Researcher: How does an antibody grip a site where greasy helical side chains lie among a serine, a histidine and charged residues? It has to cover the hydrocarbon while satisfying the polar groups beside it. The target is a phosphopantetheine-binding protein from Actinomycetes, and the binder is an Fv with heavy (HC) and light (LC) chains.

Target sequence: MLSGPDEGRSPRAELVEHITEVWRDVLGVDRIDPDQDFFELGGHSLGAIRTASRLGEELGRDLSLRVIFEHRTVDALAAAIVNDDGVA

Starting binder: VH: QVQLQQSGPRLVRPSQTLSLTCAISGDSISSSDVHWSWIRQSPSRGLEWLGRTQYRGRPSNEYAVSVKSRITVNPDTSRNQFTLQLNSVTPEDTALYYCARILDSIFTIYFDYWGQGTLVTVSS VL: QSALTQPASVSGSPGQSITISCTGTSSDIGKFDFVTWYQQHPDKAPKVLLYYVSKRASGVSSRFSGSKSGNTASLTISGLQAEDQADYHCSSLAINGEFVFGGGTKLTVL

Modelled complex:
Amino acid sequence: MLSGPDEGRSPRAELVEHITEVWRDVLGVDRIDPDQDFFELGGHSLGAIRTASRLGEELGRDLSLRVIFEHRTVDALAAAIVNDDGVA
Amino acid sequence: QVQLQQSGPRLVRPSQTLSLTCAISGDSISSSDVHWSWIRQSPSRGLEWLGRTQYRGRPSNEYAVSVKSRITVNPDTSRNQFTLQLNSVTPEDTALYYCARILDSIFTIYFDYWGQGTLVTVSS
Amino acid sequence: QSALTQPASVSGSPGQSITISCTGTSSDIGKFDFVTWYQQHPDKAPKVLLYYVSKRASGVSSRFSGSKSGNTASLTISGLQAEDQADYHCSSLAINGEFVFGGGTKLTVL
Repeated sequence: MLSGPDEGRSPRAELVEHITEVWRDVLGVDRIDPDQDFFELGGHSLGAIRTASRLGEELGRDLSLRVIFEHRTVDALAAAIVNDDGVA
Repeated sequence: QVQLQQSGPRLVRPSQTLSLTCAISGDSISSSDVHWSWIRQSPSRGLEWLGRTQYRGRPSNEYAVSVKSRITVNPDTSRNQFTLQLNSVTPEDTALYYCARILDSIFTIYFDYWGQGTLVTVSS
Repeated sequence: QSALTQPASVSGSPGQSITISCTGTSSDIGKFDFVTWYQQHPDKAPKVLLYYVSKRASGVSSRFSGSKSGNTASLTISGLQAEDQADYHCSSLAINGEFVFGGGTKLTVL
């Protein structure tokens, strides 16, 4: 068993896992790697709107479509959210 | 050419489940860039979006808040169709029900193909 | 009650221009430009006229035009013709990913 417990995982690592599950549900796909492009996965305007809505609710903040379109992988989006939340 | 053919009962009693089926020809329920949706129309409320599904390995569903507790939309990939189930109906659910395809590409989001409509009456 | 507000009816004479308004909120029409107008003749399903506020669907006459300001979208029909007599519906996407519709406007050509 190589997967360890998620104890003490960074806010970014938690967000990566969370965005991955959101995108899997939103895009209707079985698997997403953190470096796959949202548009190549079939994520268009409706997918971006659902992502912003669902993450916004869960994070308690207003996420723009621009953030979703500009940060087109799970990794990039997680980084953008962490940086904006902590630095603003 | 895409065609959507609806079927299902036209009379449903209060508290029962309204069930409708939409069969797709000329396209696949698993097509990318589209979603499959149910919409209803009544004189008092006009057009009302109920929910949608997209299936490309797993279902991706979304439902209107107003019916979220009572609605299920199920894709059936083996028969190239999708269904509406609306539980615990009341006379306020009496409406003309449509299935429709949502075209979803860059900056393009609208219902481009509609079924023929099914007038469902909820009455004792 | 519809999420978007349209006048219940409008009327005009052949050759005139008319405008149908569609008012929402900052969470729908004011948030995105995914505004769509549908035309519906009696006993028919709605048919798209305009999308993305002002883009005409294929085959739609240039007599149909659209615009948006703040939380209000508008459909303008110029050179009104008898066959324009129909119900007109606006719709928008909302920030929660739902489609919201207006209550519909019955256009009568007198």

Modeller: The structures and outcomes here are all computed rather than measured, so real binding may differ. Binder residues carry HC or LC, and the rest are the target's. Numbering runs sequentially along each chain, with no antibody scheme. Each round is compared with the incumbent, the best design so far.

Researcher: HC R56 hydrogen bonds to the backbones of G28 and L41. Should HC R56->S be avoided?

Modeller: Not necessarily; it's predicted to be neutral, and the start remains the incumbent. Serine loses the L41 bond but keeps the one to G28, which needs only backbone atoms.

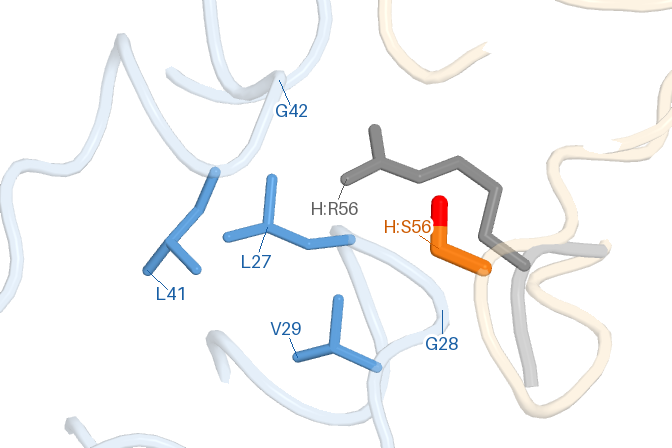
HC R56->S beside target L27, G28, V29, L41 and G42, with the old side chain gray, the new one orange and target residues blue. In every panel, a dashed line is a polar contact in that particular model; the text follows the consensus of the predictions, so the two can differ.

Researcher: In the third heavy-chain loop, HC S105 grazes H44 and S45, and HC I109 rests against S45. Does HC S105->T with HC I109->L strengthen binding?

Modeller: No, predicted binding stays about the same, so neither is kept. The threonine's backbone bonds to S45 and the leucine lies against L46, while LC K31 loses its salt bridge to D62. The gains and losses may cancel.

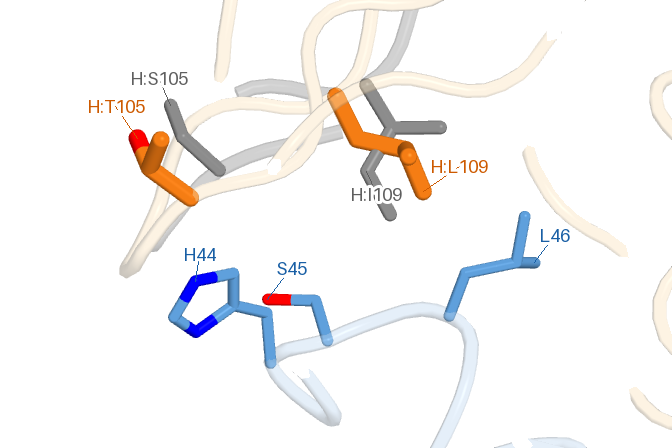
HC S105->T and HC I109->L with target H44, S45 and L46.

Researcher: HC D33 sits against H44. Does the HC D33->L variant lose affinity?

Modeller: No, modelled affinity is preserved, and the incumbent stays. Leucine also leans on H44, suggesting that this contact doesn't require a negative charge.

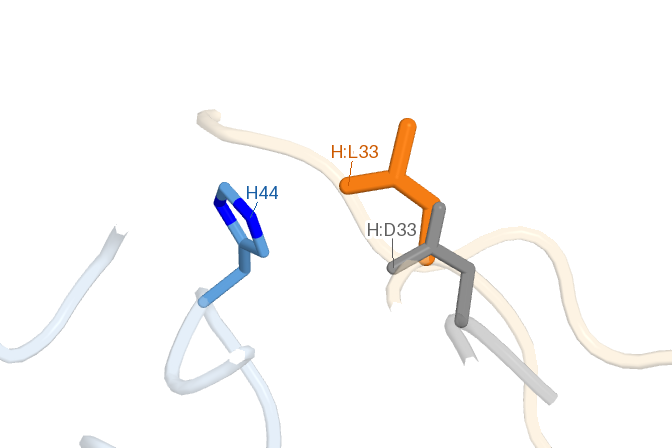
HC D33->L next to target H44.

Researcher: HC D104 touches L46 and hydrogen bonds to its backbone, while LC F32 covers I49 and L65. Verdict on HC D104->F with LC F32->W?

Modeller: Strongly detrimental in the prediction, so both are dropped. The complex is too uncertain to show new contacts. Phenylalanine cannot replace aspartate's side-chain hydrogen bond, and tryptophan may crowd its neighbours, but either mutation could be responsible.

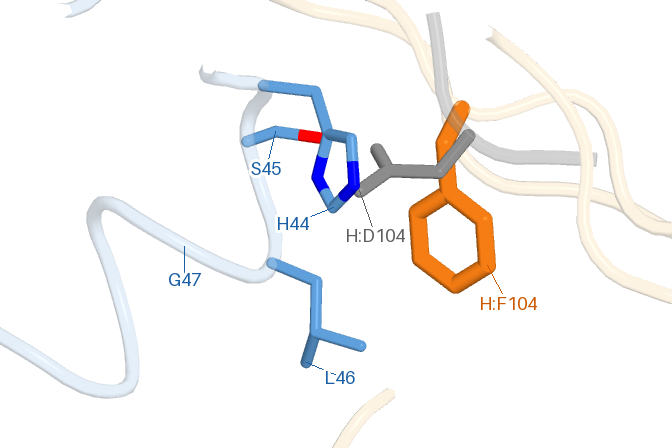
HC D104->F among target H44, S45, L46 and G47.

Researcher: HC F107 only brushes S45, and LC F32 lies on I49 and L65. Should HC F107->K with LC F32->Y be avoided?

Modeller: No, the pair boosts predicted binding and enters the incumbent. The lysine's backbone bonds to S45, and tyrosine keeps the contacts with I49 and L65. HC R56 also shifts its hydrogen bond from L41 to G42 and settles against that glycine. The third heavy-chain loop may sit better with lysine, though neither mutation can be credited alone.

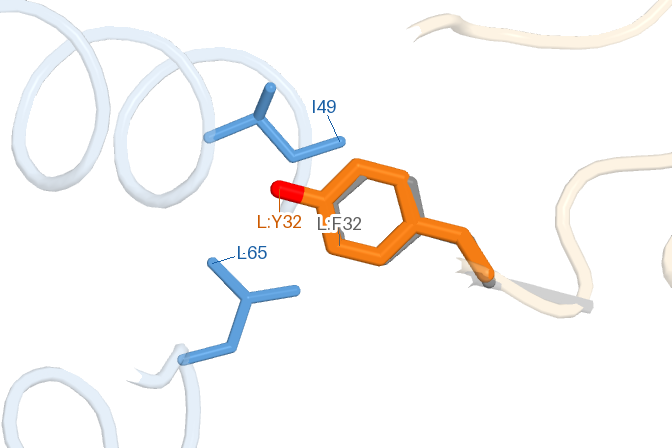
LC F32->Y with target I49 and L65.

Researcher: HC I109 now contacts S45 and L46, and LC F34 contacts S45 and I49. Does HC I109->H with LC F34->I strengthen binding?

Modeller: No, computed binding gets far weaker, and the incumbent stands. No reliable arrangement emerges. Putting a polar ring by L46 while removing an aromatic face from I49 plausibly spoils the fit along this helix.

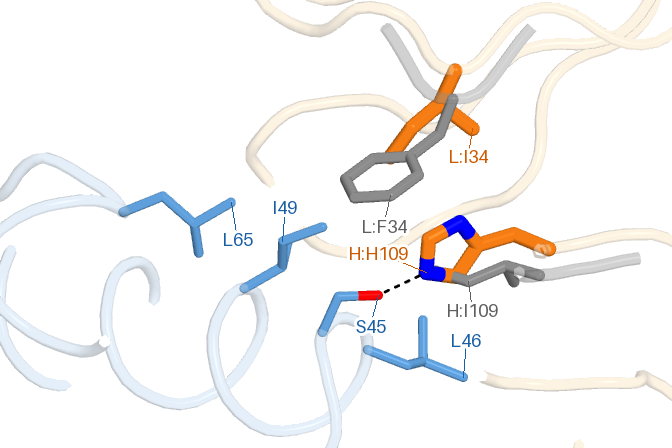
HC I109->H and LC F34->I near target S45, L46, I49 and L65.

Researcher: HC S32 just reaches G42. Does the HC S32->N variant lose affinity?

Modeller: No, affinity is expected to hold, though the mutation isn't adopted. Asparagine makes the same glancing contact, so this position probably contributes little.

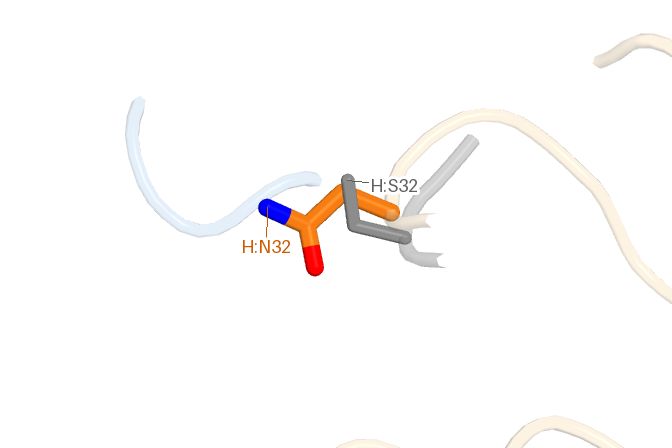
HC S32->N, with no target residue near enough to draw.

Researcher: LC N96 skims S53. Verdict on LC N96->E?

Modeller: Neutral by prediction, leaving the incumbent unchanged. Glutamate comes near the similarly charged E57, while HC R56 regains its L41 bond. Any repulsion seems to be mild or offset.

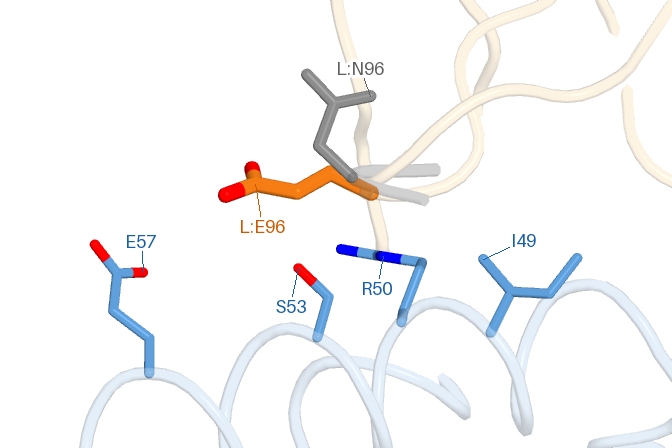
LC N96->E with target I49, R50, S53 and E57.

Researcher: Back to HC I109, which lies against S45 and L46. Should HC I109->H on its own be avoided?

Modeller: Yes, predicted binding drops, so isoleucine stays. The binder's placement is again uncertain. Since leucine is tolerated in the earlier pair, the position probably prefers an aliphatic side chain. The drop is smaller than with LC F34->I included, suggesting that the phenylalanine matters too.

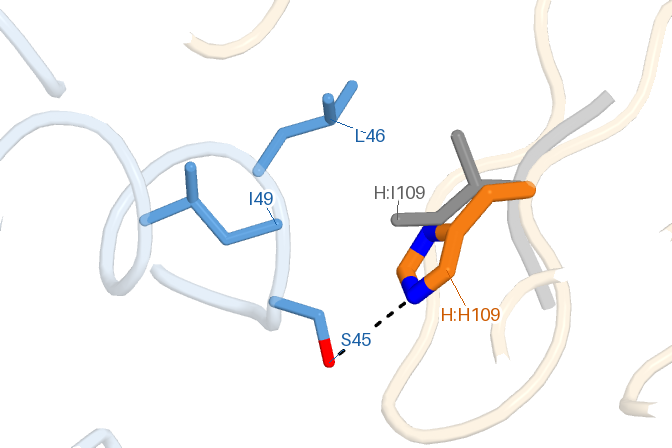
HC I109->H beside target S45, L46 and I49.

Researcher: HC S105 still makes only faint contact with H44 and S45. Does HC S105->L strengthen binding?

Modeller: Yes, it strengthens modelled binding and is carried forward. Leucine presses against H44, and its backbone bonds to S45. HC K107 now reaches F69 and HC R56 bonds to L41, although HC G57 and HC R58 lose backbone bonds to G28. Threonine also makes the S45 bond in its neutral pair, so leucine's longer reach over the histidine ring is the likelier advantage.

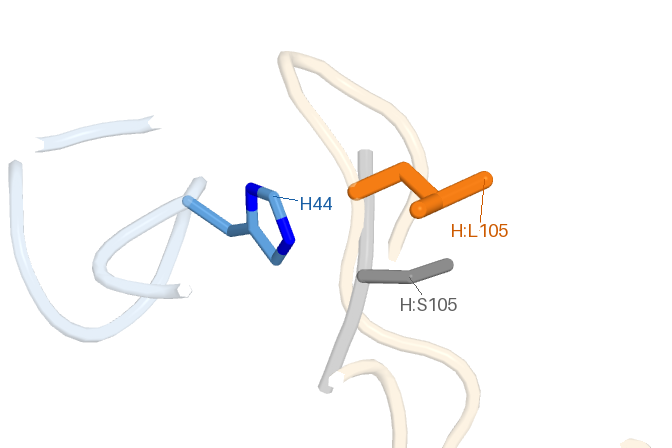
HC S105->L next to target H44.

Researcher: HC K107 touches F69 and bonds through its backbone to S45, while HC I109 meets S45 and L46. Does the variant with HC K107->V and HC I109->P lose affinity?

Modeller: Yes, a great deal of predicted affinity is lost, and both are rejected. Valine has no lasting contact with the target, and proline keeps only L46, so neither holds S45. Both restrict backbone geometry and may distort the loop, but their effects can't be separated.

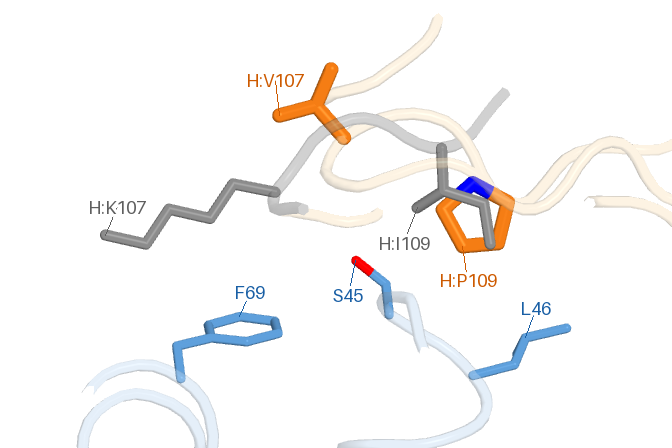
HC K107->V and HC I109->P with target S45, L46 and F69.

Researcher: HC R56 now rests on L27 and bonds to the backbones of L41 and G42. Verdict on HC R56->K?

Modeller: Neutral as computed, so arginine remains. Lysine only brushes L27, G28, L41 and G42. Together with the serine result, this suggests that arginine's side-chain contacts add little, however convincing they look.

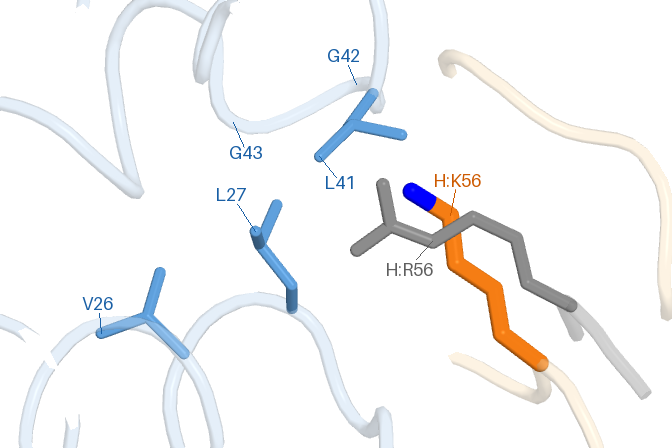
HC R56->K near target V26, L27, L41, G42 and G43.

Researcher: HC T108 lightly touches S45. Should HC T108->A be avoided?

Modeller: Yes, binding is expected to drop, and threonine is retained. Alanine has no consistent target contact, and HC R56 slips off L27. Those small changes don't really explain the result; threonine may help shape the loop.

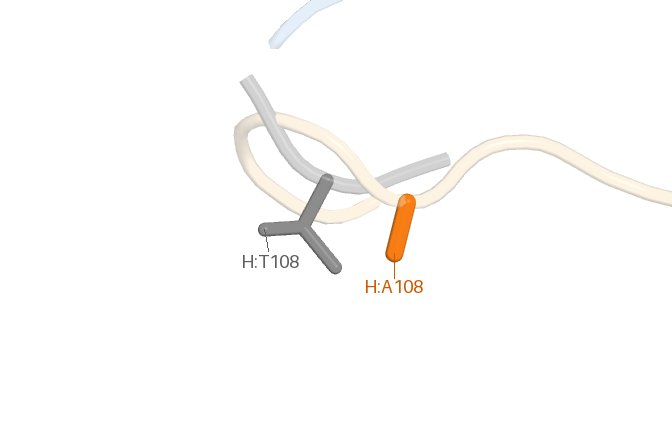
HC T108->A, with no target residue close enough to appear.

Researcher: LC G97 scarcely meets L46 and I49. Does LC G97->F strengthen binding?

Modeller: Yes, it strengthens predicted binding and joins the incumbent. The ring spreads across I49, R50 and S53, and LC F34 gains contact with F69. HC R56 lets go of L27 and L41, and HC R58 of G28. Covering helix surface that glycine leaves open probably outweighs those losses.

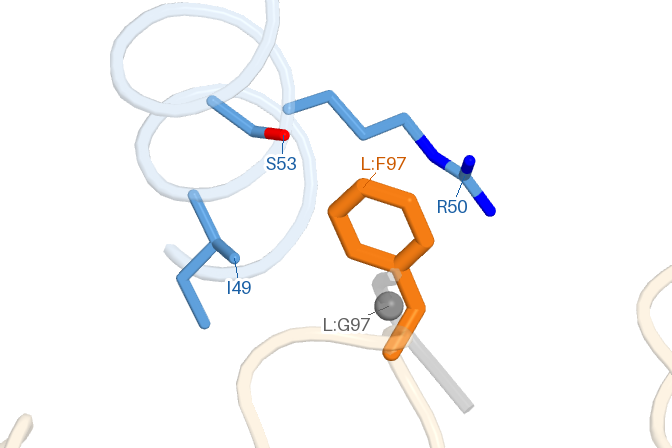
LC G97->F with target I49, R50 and S53.

Researcher: LC F99 has no persistent contact with the target. Does the LC F99->T variant lose affinity?

Modeller: No, computed affinity is preserved, and the incumbent is unchanged. Threonine doesn't engage the target either. HC I109 loses its S45 contact, apparently at little cost.

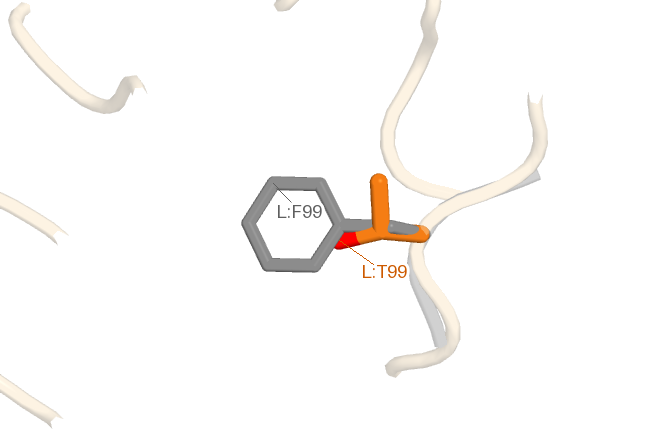
LC F99->T, with no target residue within drawing range.

Researcher: Which design comes out best overall?

Modeller: The one carrying HC S105->L, HC F107->K, LC F32->Y and LC G97->F. Its predicted binding is far better than the start's, with moderate confidence in the modelled interface.

Its sequence: VH: QVQLQQSGPRLVRPSQTLSLTCAISGDSISSSDVHWSWIRQSPSRGLEWLGRTQYRGRPSNEYAVSVKSRITVNPDTSRNQFTLQLNSVTPEDTALYYCARILDLIKTIYFDYWGQGTLVTVSS VL: QSALTQPASVSGSPGQSITISCTGTSSDIGKYDFVTWYQQHPDKAPKVLLYYVSKRASGVSSRFSGSKSGNTASLTISGLQAEDQADYHCSSLAINFEFVFGGGTKLTVL

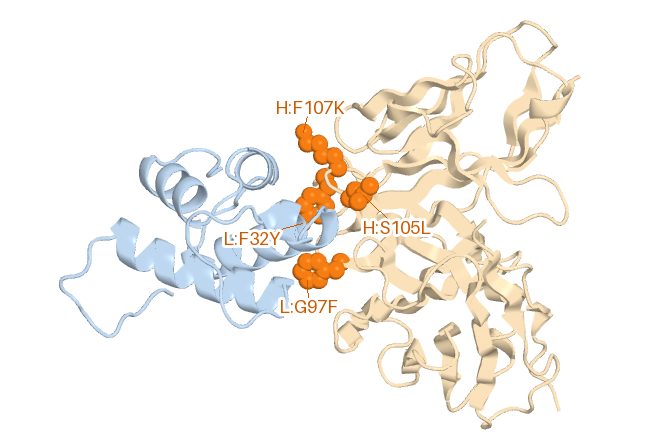
The whole final complex, with the target pale blue, the binder pale orange and side chains that differ from the start as orange spheres.

Researcher: So what does this target want from a binder?

Modeller: The predictions favor hydrogen bonds around S45 and L46, surrounded by nonpolar packing. HC D104 bonds to the backbone of both residues, and the backbones of HC L105, HC K107 and HC T108 bond to S45. The favored side chains are leucine at HC 105 against H44, threonine at HC 108, and an aliphatic residue such as isoleucine at HC 109 against L46. HC I106 covers F39 and F69, and HC E62 pairs with R50, though neither is tested.

On the light chain, they favor aromatic rings around I49: LC Y32 and LC F34, which also cover L65, and LC F97, which extends to R50 and S53. The evidence for LC Y32 and HC K107 comes only from paired mutations. HC 32, HC 33, HC 56, LC 96 and LC 99 tolerate the replacements tried, without predicted gain.

The predictions argue against histidine at HC 109 and alanine at HC 108. They strongly disfavor HC D104->F with LC F32->W, HC I109->H with LC F34->I, and HC K107->V with HC I109->P. Overall, they favor preserving the loop's hold on S45 and L46 while adding hydrophobic bulk where a small residue falls just short of H44 or I49.